Shaping a minibinder against a treble-clef zinc-finger protein

The starting design is an 86-residue minibinder that lays a five-stranded sheet against its target, an elongation factor G-binding protein with a C-terminal treble-clef zinc-finger domain. The target sequence may cover just one domain.

Target: MQPLTEREIRSSFVNCSKGDAKRMPIPRDLDAQPWDDLDFFGWNDRSMPGRAYLVTPHEDRLVGIAMRYETGGSGRAQLCSICLTTHTGSGVSLLTAKKTGESGRRGNTVGIYMCTDLACSLYARNKRRPALGNRYREDLTDEQKAERVRTNLSAFIDRLSS

Starting binder: MIERRLRFGDYTIKYQYDGDVALFIIYARDGSRLRFAALLAQVDPDGEIEVSGEVFPPGASEEERRRWREARRRALREFREDRRRR

The predicted pose of the binder on its target:
């Protein structure tokens, strides 16, 4: 994806208040991010565990999503719904996002099991190694795996307004 | 590490098992597209199989979901048979 500015990131959010978007922590090293290898830009709040954010191109716009998850892990292997990477412990979390508009103001949410570090694009490209290693191999190119990341994430975003 | 590949109708099922965890990737071809489903299973020492993760293709119809569940049942059956031979 193209590099993002802090302003673009803060103005992209669709499921939180304007105040929350102003106050959310954004990584200071935006120009050091591997933008060419990212299908979306995601990060965890370093000061408030269990808060996560992502921003991605969707239907010719940027869409930012604020999410929450319960910290801590299980002893079981878990599967990311976005990149299909297998993790142990807290490597996958149930991330929940408020729905957009009036539905979200009424408290309606959607959930997805997803890489807790939000590094799905890097796992799909073998640019980051999961703790279990790459024991589970696929007969897919990096581009096919990246397309799967984009397709699965797009479907999750569509659930926010459904 | 056990790796198996099998066909079930229009689906190709590949699974890899390391003694504790089995990952199943189920591929369906639809004209020029690839669609993917995945199943993660944990196996305890007693041979009990627990599904701990499942991903369907986005936008799957009810009929398509039924076919995916059939493919999943076949994959788990083949996996159980394969383990019994070991």
């Amino acid at each position: 994806m193209q590099p993002l500015t802090e302003r673009e990131i803060r103005s992209s959010f669709v499921n939180c208040s304007k105040g929350d978007a102003k106050r959310m922590p954004i990584p200071r090293d935006l120009d050091a991010q591997p933008w060419d290898d990212l299908d979306f830009f995601g990060w965890n709040d370093r000061s408030m565990p269990g808060r996560a954010y992502l921003v991605t191109p969707h239907e010719d716009r940027l869409v930012g999503i604020a999410m929450r998850y319960e910290t801590g892990g299980s002893g079981r292997a878990q599967l990311c719904s976005i990149c299909l990477t297998t993790h142990t412990g807290s490597g996958v979390s149930l991330l929940t996002a408020k729905k957009t508009g009036e539905s979200g103001r009424r408290g309606n949410t959607v959930g997805i099991y997803m890489c807790t570090d939000l590094a799905c694009s890097l796992y799909a490209r073998n640019k980051r190694r999961p703790a279990l290693g790459n024991r589970y191999r696929e007969d897919l190119t990096d581009e096919q795996k990246a397309e799967r990341v984009r397709t699965n994430l797009s479907a999750f975003i569509d659930r926010l307004s459904s | 590490m056990i790796e198996r590949r099998l066909r079930f109708g229009d689906y190709t099922i590949k699974y890899q098992y390391d003694g504790d965890v089995a990952l199943f990737i189920i591929y369906a071809r639809d004209g020029s597209r690839l669609r993917f489903a995945a199943l993660l299973a944990q196996v305890d020492p007693d041979g009990e199989i627990e599904v701990s993760g499942e991903v369907f293709p986005p936008g799957a119809s009810e009929e398509e979901r039924r076919r995916w569940r059939e493919a999943r049942r076949r994959a788990l059956r083949e996996f159980r048979e394969d383990r019994r031979r070991r």

In the middle of the interface, binder V21, A38, L40 and V55 cover a largely nonpolar patch that includes target A77, L79 and L84. Binder K14, Q16, D18 and L23 follow the target loop from R135 to D139, while binder F36 rests against target L140 and R148. Binder Q42 and E50 meet target R76.

All structures and outcomes here are computed, with each effect found by comparing predicted interfaces, and none is measured. Each step edits the binder and is judged against the parent, the best design so far.

Step 1. Is the K14->R/F36->L/L40->N variant predicted to strengthen or weaken binding?

Result: Predicted to weaken it. On strand 2, R14 keeps the salt bridge to target D139 but drops the hydrogen bond to the backbone of target R137. On strand 4, L36 loses the ring's hold on target L140 and R148. N40 retains target L79 and hydrogen-bonds to T86, but gives up A77 and Q78. Reduced nonpolar packing is a plausible cause, though the three edits cannot be separated. The parent stays.

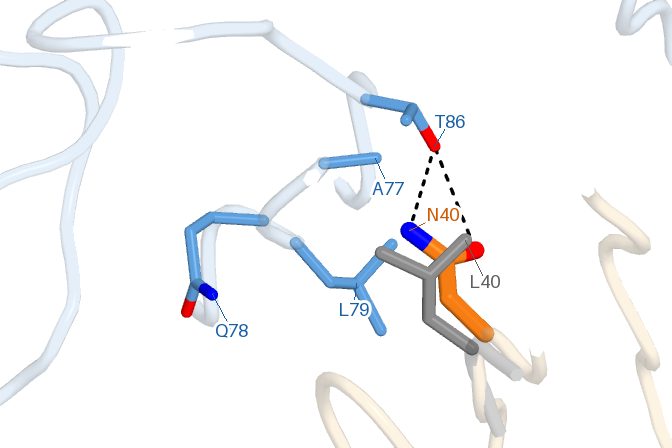
Binder L40->N beside target A77, Q78, L79 and T86, with the old side chain gray, the new one orange and the target's residues blue. Throughout, dashed lines are the polar contacts of just the one model drawn; the text goes by what most predictions agree on, which may be fewer bonds.

Step 2. How would binding shift if the binder took on Q42->H, on strand 4?

Result: It would probably not shift. Like glutamine, histidine lies against target R76 and A77 and hydrogen-bonds to the A77 backbone, although binder S52 loses its own bond to that backbone. The ring seems an adequate substitute in this setting, and the parent is unchanged.

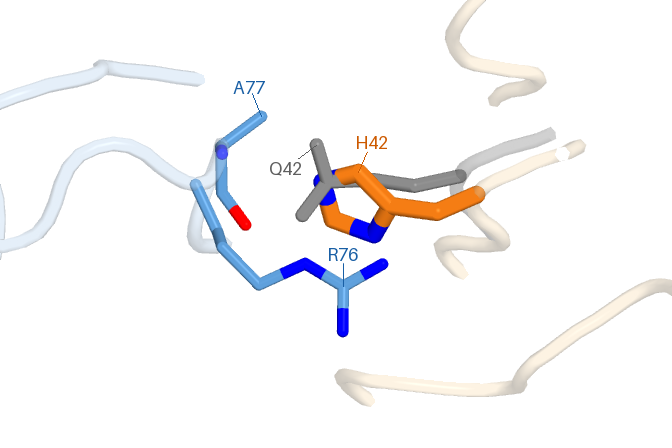
Binder Q42->H next to target R76 and A77.

Step 3. Should we expect F36->E to boost binding?

Result: No, expect about the same. Phenylalanine packs against target L140 and R148, whereas glutamate forms a salt bridge with R148. Arginine offers both a greasy stem and a charged tip, so one kind of contact may be paying for the loss of the other. The edit is not kept.

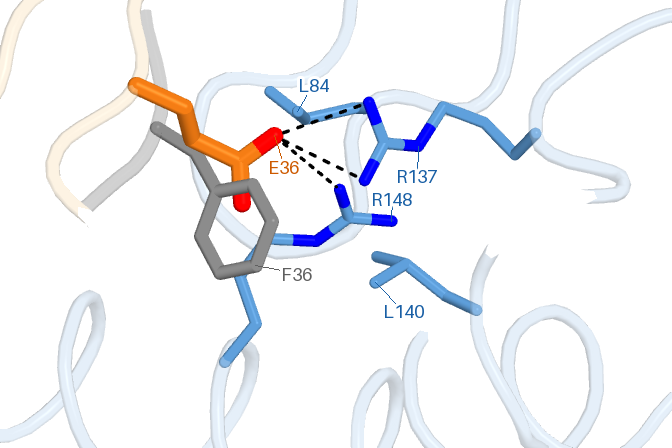
Binder F36->E with target L84, R137, L140 and R148.

Step 4. Is E3->D, on strand 1, predicted to strengthen or weaken binding?

Result: Neither; predicted binding stays about the same. Binder E3 only grazes target R137, and the shorter aspartate finds no lasting partner. Meanwhile binder F36 moves from target L140 to L84. There was apparently little to lose at position 3, and the parent stands.

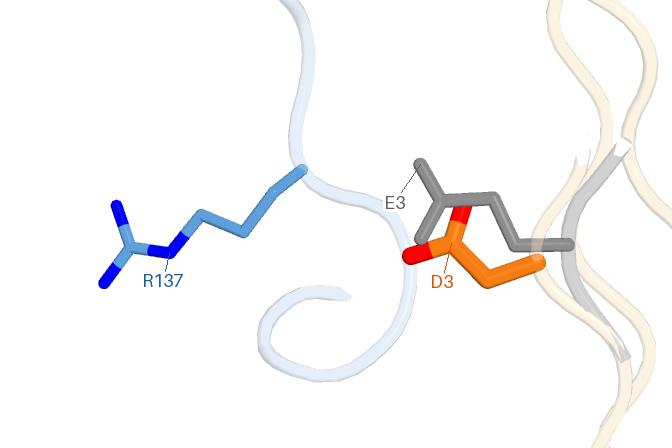
Binder E3->D near target R137.

Step 5. What would happen to binding with R5->K/V21->I/A38->P?

Result: It would likely weaken sharply. In the parent, binder R5 pairs with target D139, V21 touches target A77, and A38 touches target L84. The variant cannot be placed on the target with confidence, so its contacts are unknown. Proline lacks the backbone NH that strands use for pairing and may disrupt strand 4, but this step does not isolate it. All three edits are dropped.

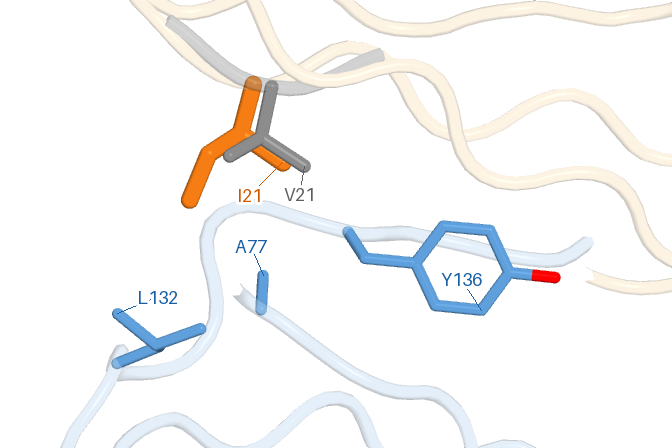
Binder V21->I with target A77, L132 and Y136.

Step 6. Should we expect K14->H to improve binding?

Result: Yes, a large boost is likely. Lysine has a salt bridge to target D139 and a hydrogen bond to the R137 backbone, while histidine only brushes those residues. Binder Q42 also lets go of target A77. These losses do not explain the gain. A compact, mostly neutral side chain may simply sit better beside this loop than a long, charged one. H14 joins the parent.

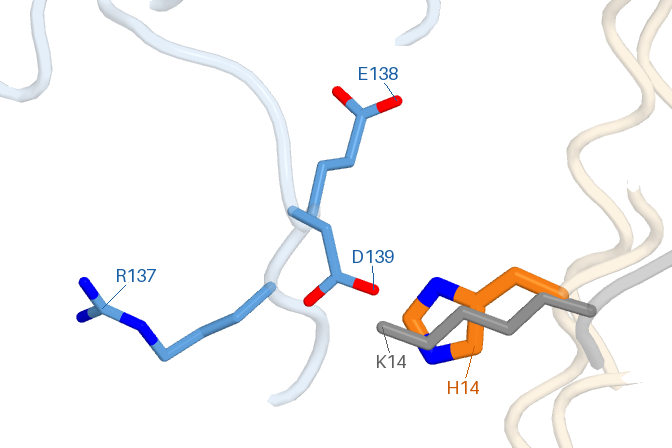
Binder K14->H beside target R137, E138 and D139.

Step 7. Is V21->I, alone on strand 3, predicted to strengthen or weaken binding?

Result: Predicted to weaken it. Isoleucine keeps valine's contact with target A77 and its backbone hydrogen bond to target Y136, and also reaches target L132. Binder Q42 even regains target A77. The added contacts leave the decline unexplained, and V21 stays.

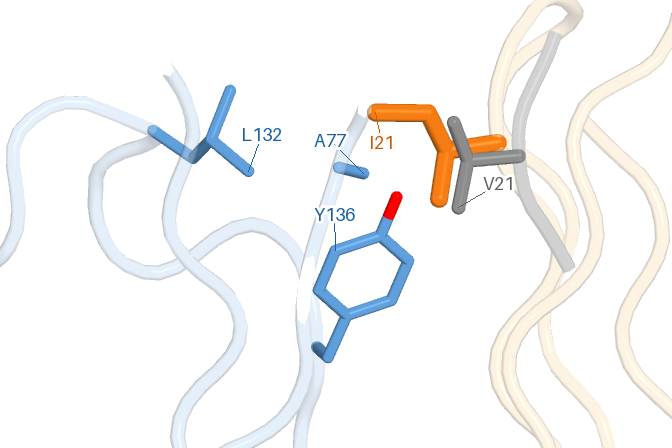
Binder V21->I among target A77, L132 and Y136.

Step 8. How would binding shift with L6->F/Y27->R/R65->L?

Result: It would probably strengthen. Binder position 6, on strand 1, and position 65, on helix 1, have no stable target contact before or after. On strand 3, Y27 has no steady partner in this parent, whereas R27 hydrogen-bonds to the backbone of target D139. Binder Q16 also settles against target R137. Arginine's reach suits an exposed backbone carbonyl, but the other edits could help through the binder's fold, so none earns sole credit. All three are carried forward.

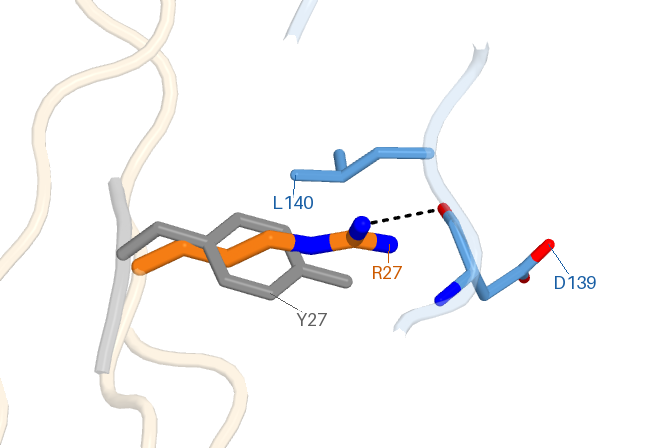
Binder Y27->R by target D139 and L140.

Step 9. Should we expect Q42->H to boost binding in this parent?

Result: No, expect a decline. Here glutamine touches only target R76, and histidine adds packing on target A77 and a bond to its backbone. Elsewhere, however, binder D18 loses a hydrogen bond to target Y136. The local gain may come at the cost of fit along that loop, showing how an edit that is neutral in one parent can hurt in another. Q42 remains.

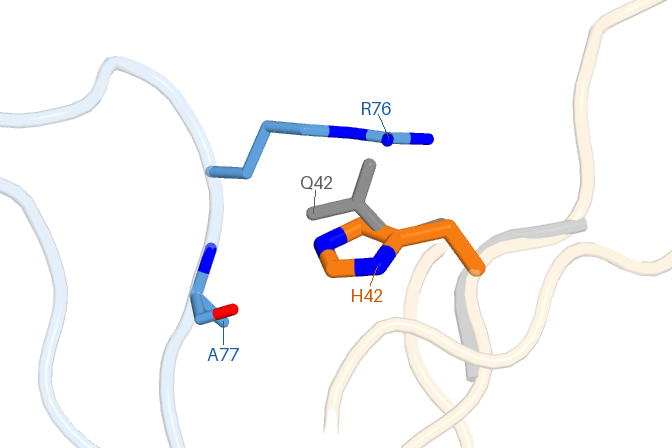
Binder Q42->H against target R76 and A77.

Step 10. Is E54->M, on strand 5, predicted to strengthen or weaken binding?

Result: Predicted to weaken it greatly. Glutamate scarcely meets target L79, and methionine makes no consistent contact. The larger changes lie elsewhere: binder R33 gains a salt bridge to target D139, while binder D18, F36 and V55 lose contacts with target Y136, L140 and L84, respectively. This suggests that a peripheral residue can affect how the whole sheet sits. The edit is discarded.

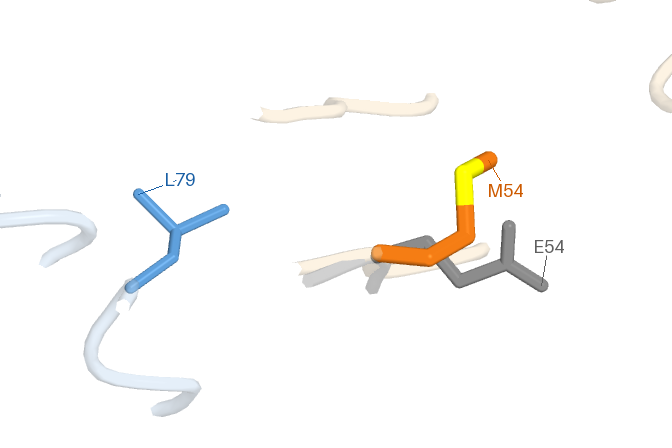
Binder E54->M near target L79.

Step 11. How would binding respond to L23->F/L40->T/S52->I?

Result: It would likely fall steeply. In the parent, binder L23 lies against target Y136, L40 spans target A77, Q78, L79 and T86, and S52 hydrogen-bonds to the target A77 backbone. No reliable binding arrangement emerges for the variant. Added bulk at 23, shorter reach at 40 and the lost hydroxyl at 52 could each contribute. The parent is retained.

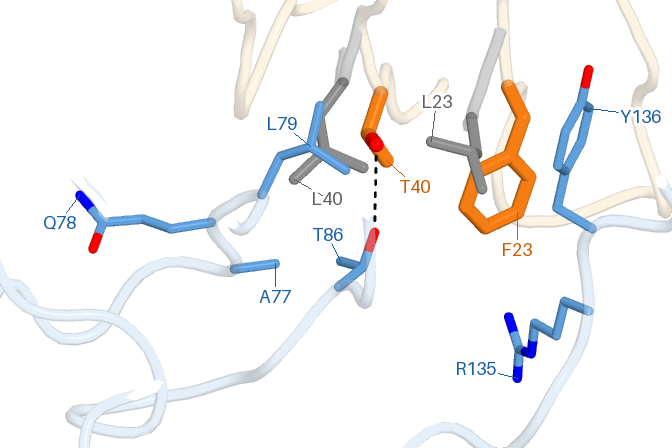
Binder L40->T and L23->F with target A77, Q78, L79, T86, R135 and Y136.

Step 12. Should we expect L23->W, on strand 3, to boost binding?

Result: No, expect a large decline. Tryptophan keeps leucine's contact with target Y136, adds target R135 and hydrogen-bonds to target T86. But Y136 changes partners, gaining binder H14 and I25 while losing its hydrogen bonds with binder D18 and V21. The large ring probably forces this loop out of its preferred fit. L23 stays.

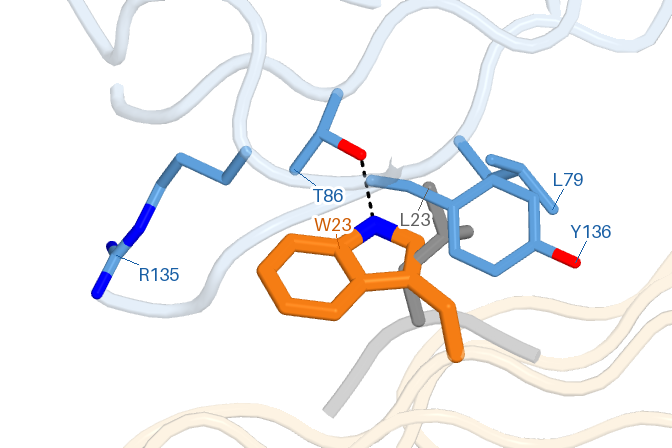
Binder L23->W among target L79, T86, R135 and Y136.

Step 13. Is L40->M predicted to strengthen or weaken binding?

Result: Predicted to weaken it considerably. Methionine touches the same target residues as leucine: A77, Q78, L79 and T86. Around it, binder D18, V21 and F36 lose contacts with target Y136, A77 and L140, respectively. Binder E3 gains a salt bridge to target R137, but binder R27 comes close to the like charge of target R148. Leucine's branched shape may seat the sheet better than a flexible chain does, and L40 is retained.

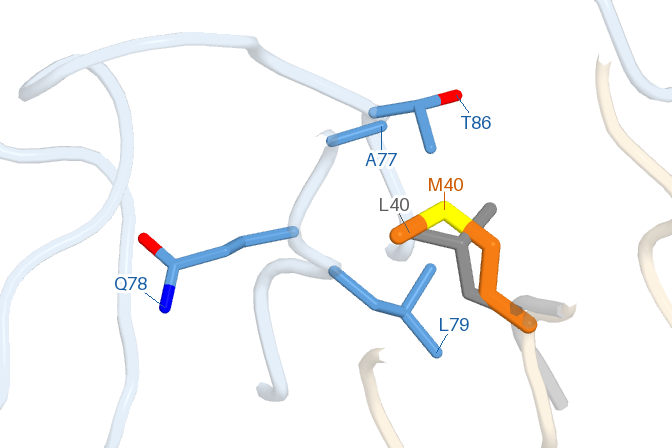
Binder L40->M over target A77, Q78, L79 and T86.

Step 14. How would binding shift if the current parent took on V21->I?

Result: It would probably hold steady. The contact with target A77 and the backbone bond to target Y136 persist, and isoleucine now packs against Y136 too. As in step 7, the extra methyl group adds contact without a predicted benefit, so valine stays.

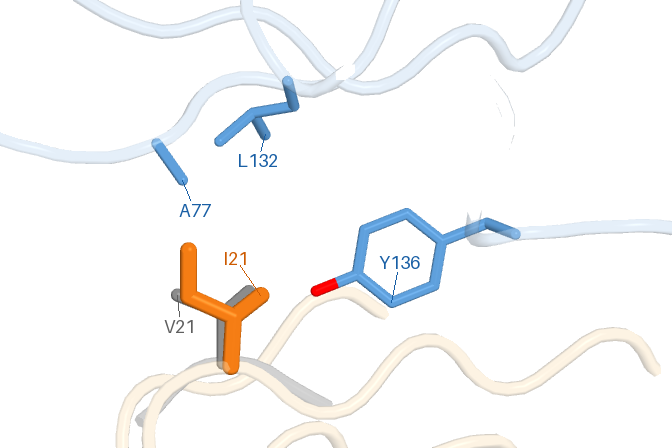
Binder V21->I alongside target A77, L132 and Y136.

Step 15. Should we expect G53->Q, on strand 5, to boost binding?

Result: Yes, a boost is likely. Glycine has no side chain and hardly reaches target L79. Glutamine lies along target Q78 and L79 and hydrogen-bonds to the L79 backbone. Binder I25 gains target L84, while binder Q16, L40 and V55 give up packing on target R137, T86 and L79, respectively. Filling an empty spot while satisfying a backbone group plausibly outweighs those losses. Q53 enters the parent.

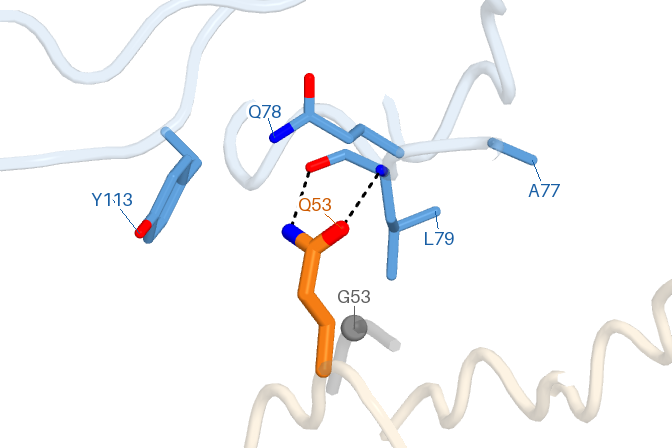
Binder G53->Q with target A77, Q78, L79 and Y113.

Step 16. Is D18->R, in a binder loop, predicted to strengthen or weaken binding?

Result: Neither; little change is predicted. Aspartate's salt bridge with target R135 gives way to packing between the two arginines. Their flat charged groups can stack, which may offset the lost attraction. The parent keeps D18.

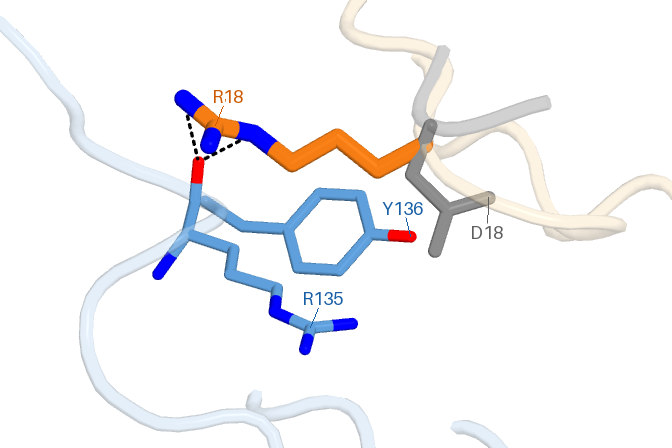
Binder D18->R beside target R135 and Y136.

The best design is the one from step 15. It carries L6->F/K14->H/Y27->R/G53->Q/R65->L and is predicted to bind far better than the start, with a confidently modelled interface.

Final binder: MIERRFRFGDYTIHYQYDGDVALFIIRARDGSRLRFAALLAQVDPDGEIEVSQEVFPPGASEEELRRWREARRRALREFREDRRRR

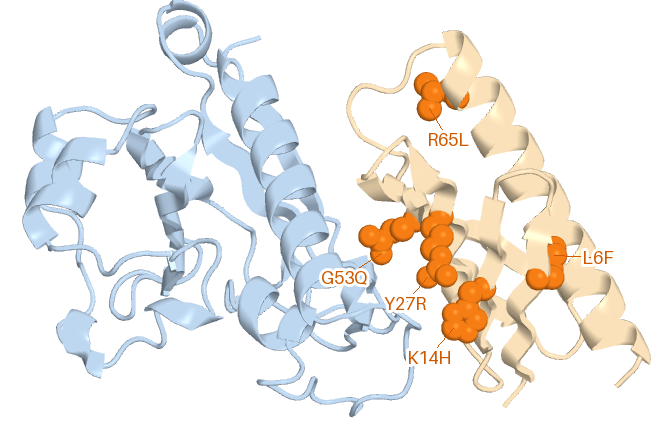
The whole final complex, with the target pale blue, the binder pale orange and the side chains that differ from the start as orange spheres.

For this target, the predictions favor a sheet that covers target A77, L79 and L84 with modest nonpolar side chains, at binder V21, I25, A38 and L40. Leucine is the preferred residue among those tried at 40, and also at 23, against target Y136. Around this core, they favor glutamines that bond to the target's backbone: binder Q16 to R137, Q42 to A77 and Q53 to L79. Histidine is favored over lysine at binder position 14, and F6, R27 and L65 are supported only as a group.

The rim appears more tolerant. Binder E50 pairs with target R76 and D18 with target R135, though the latter bridge is replaceable, and binder position 36 accepts phenylalanine or glutamate opposite target R148. The predictions argue against tryptophan at 23 and methionine at 40 or 54, and suggest caution with proline in strand 4. They also discourage adding local contacts at the expense of the fit around target Y136.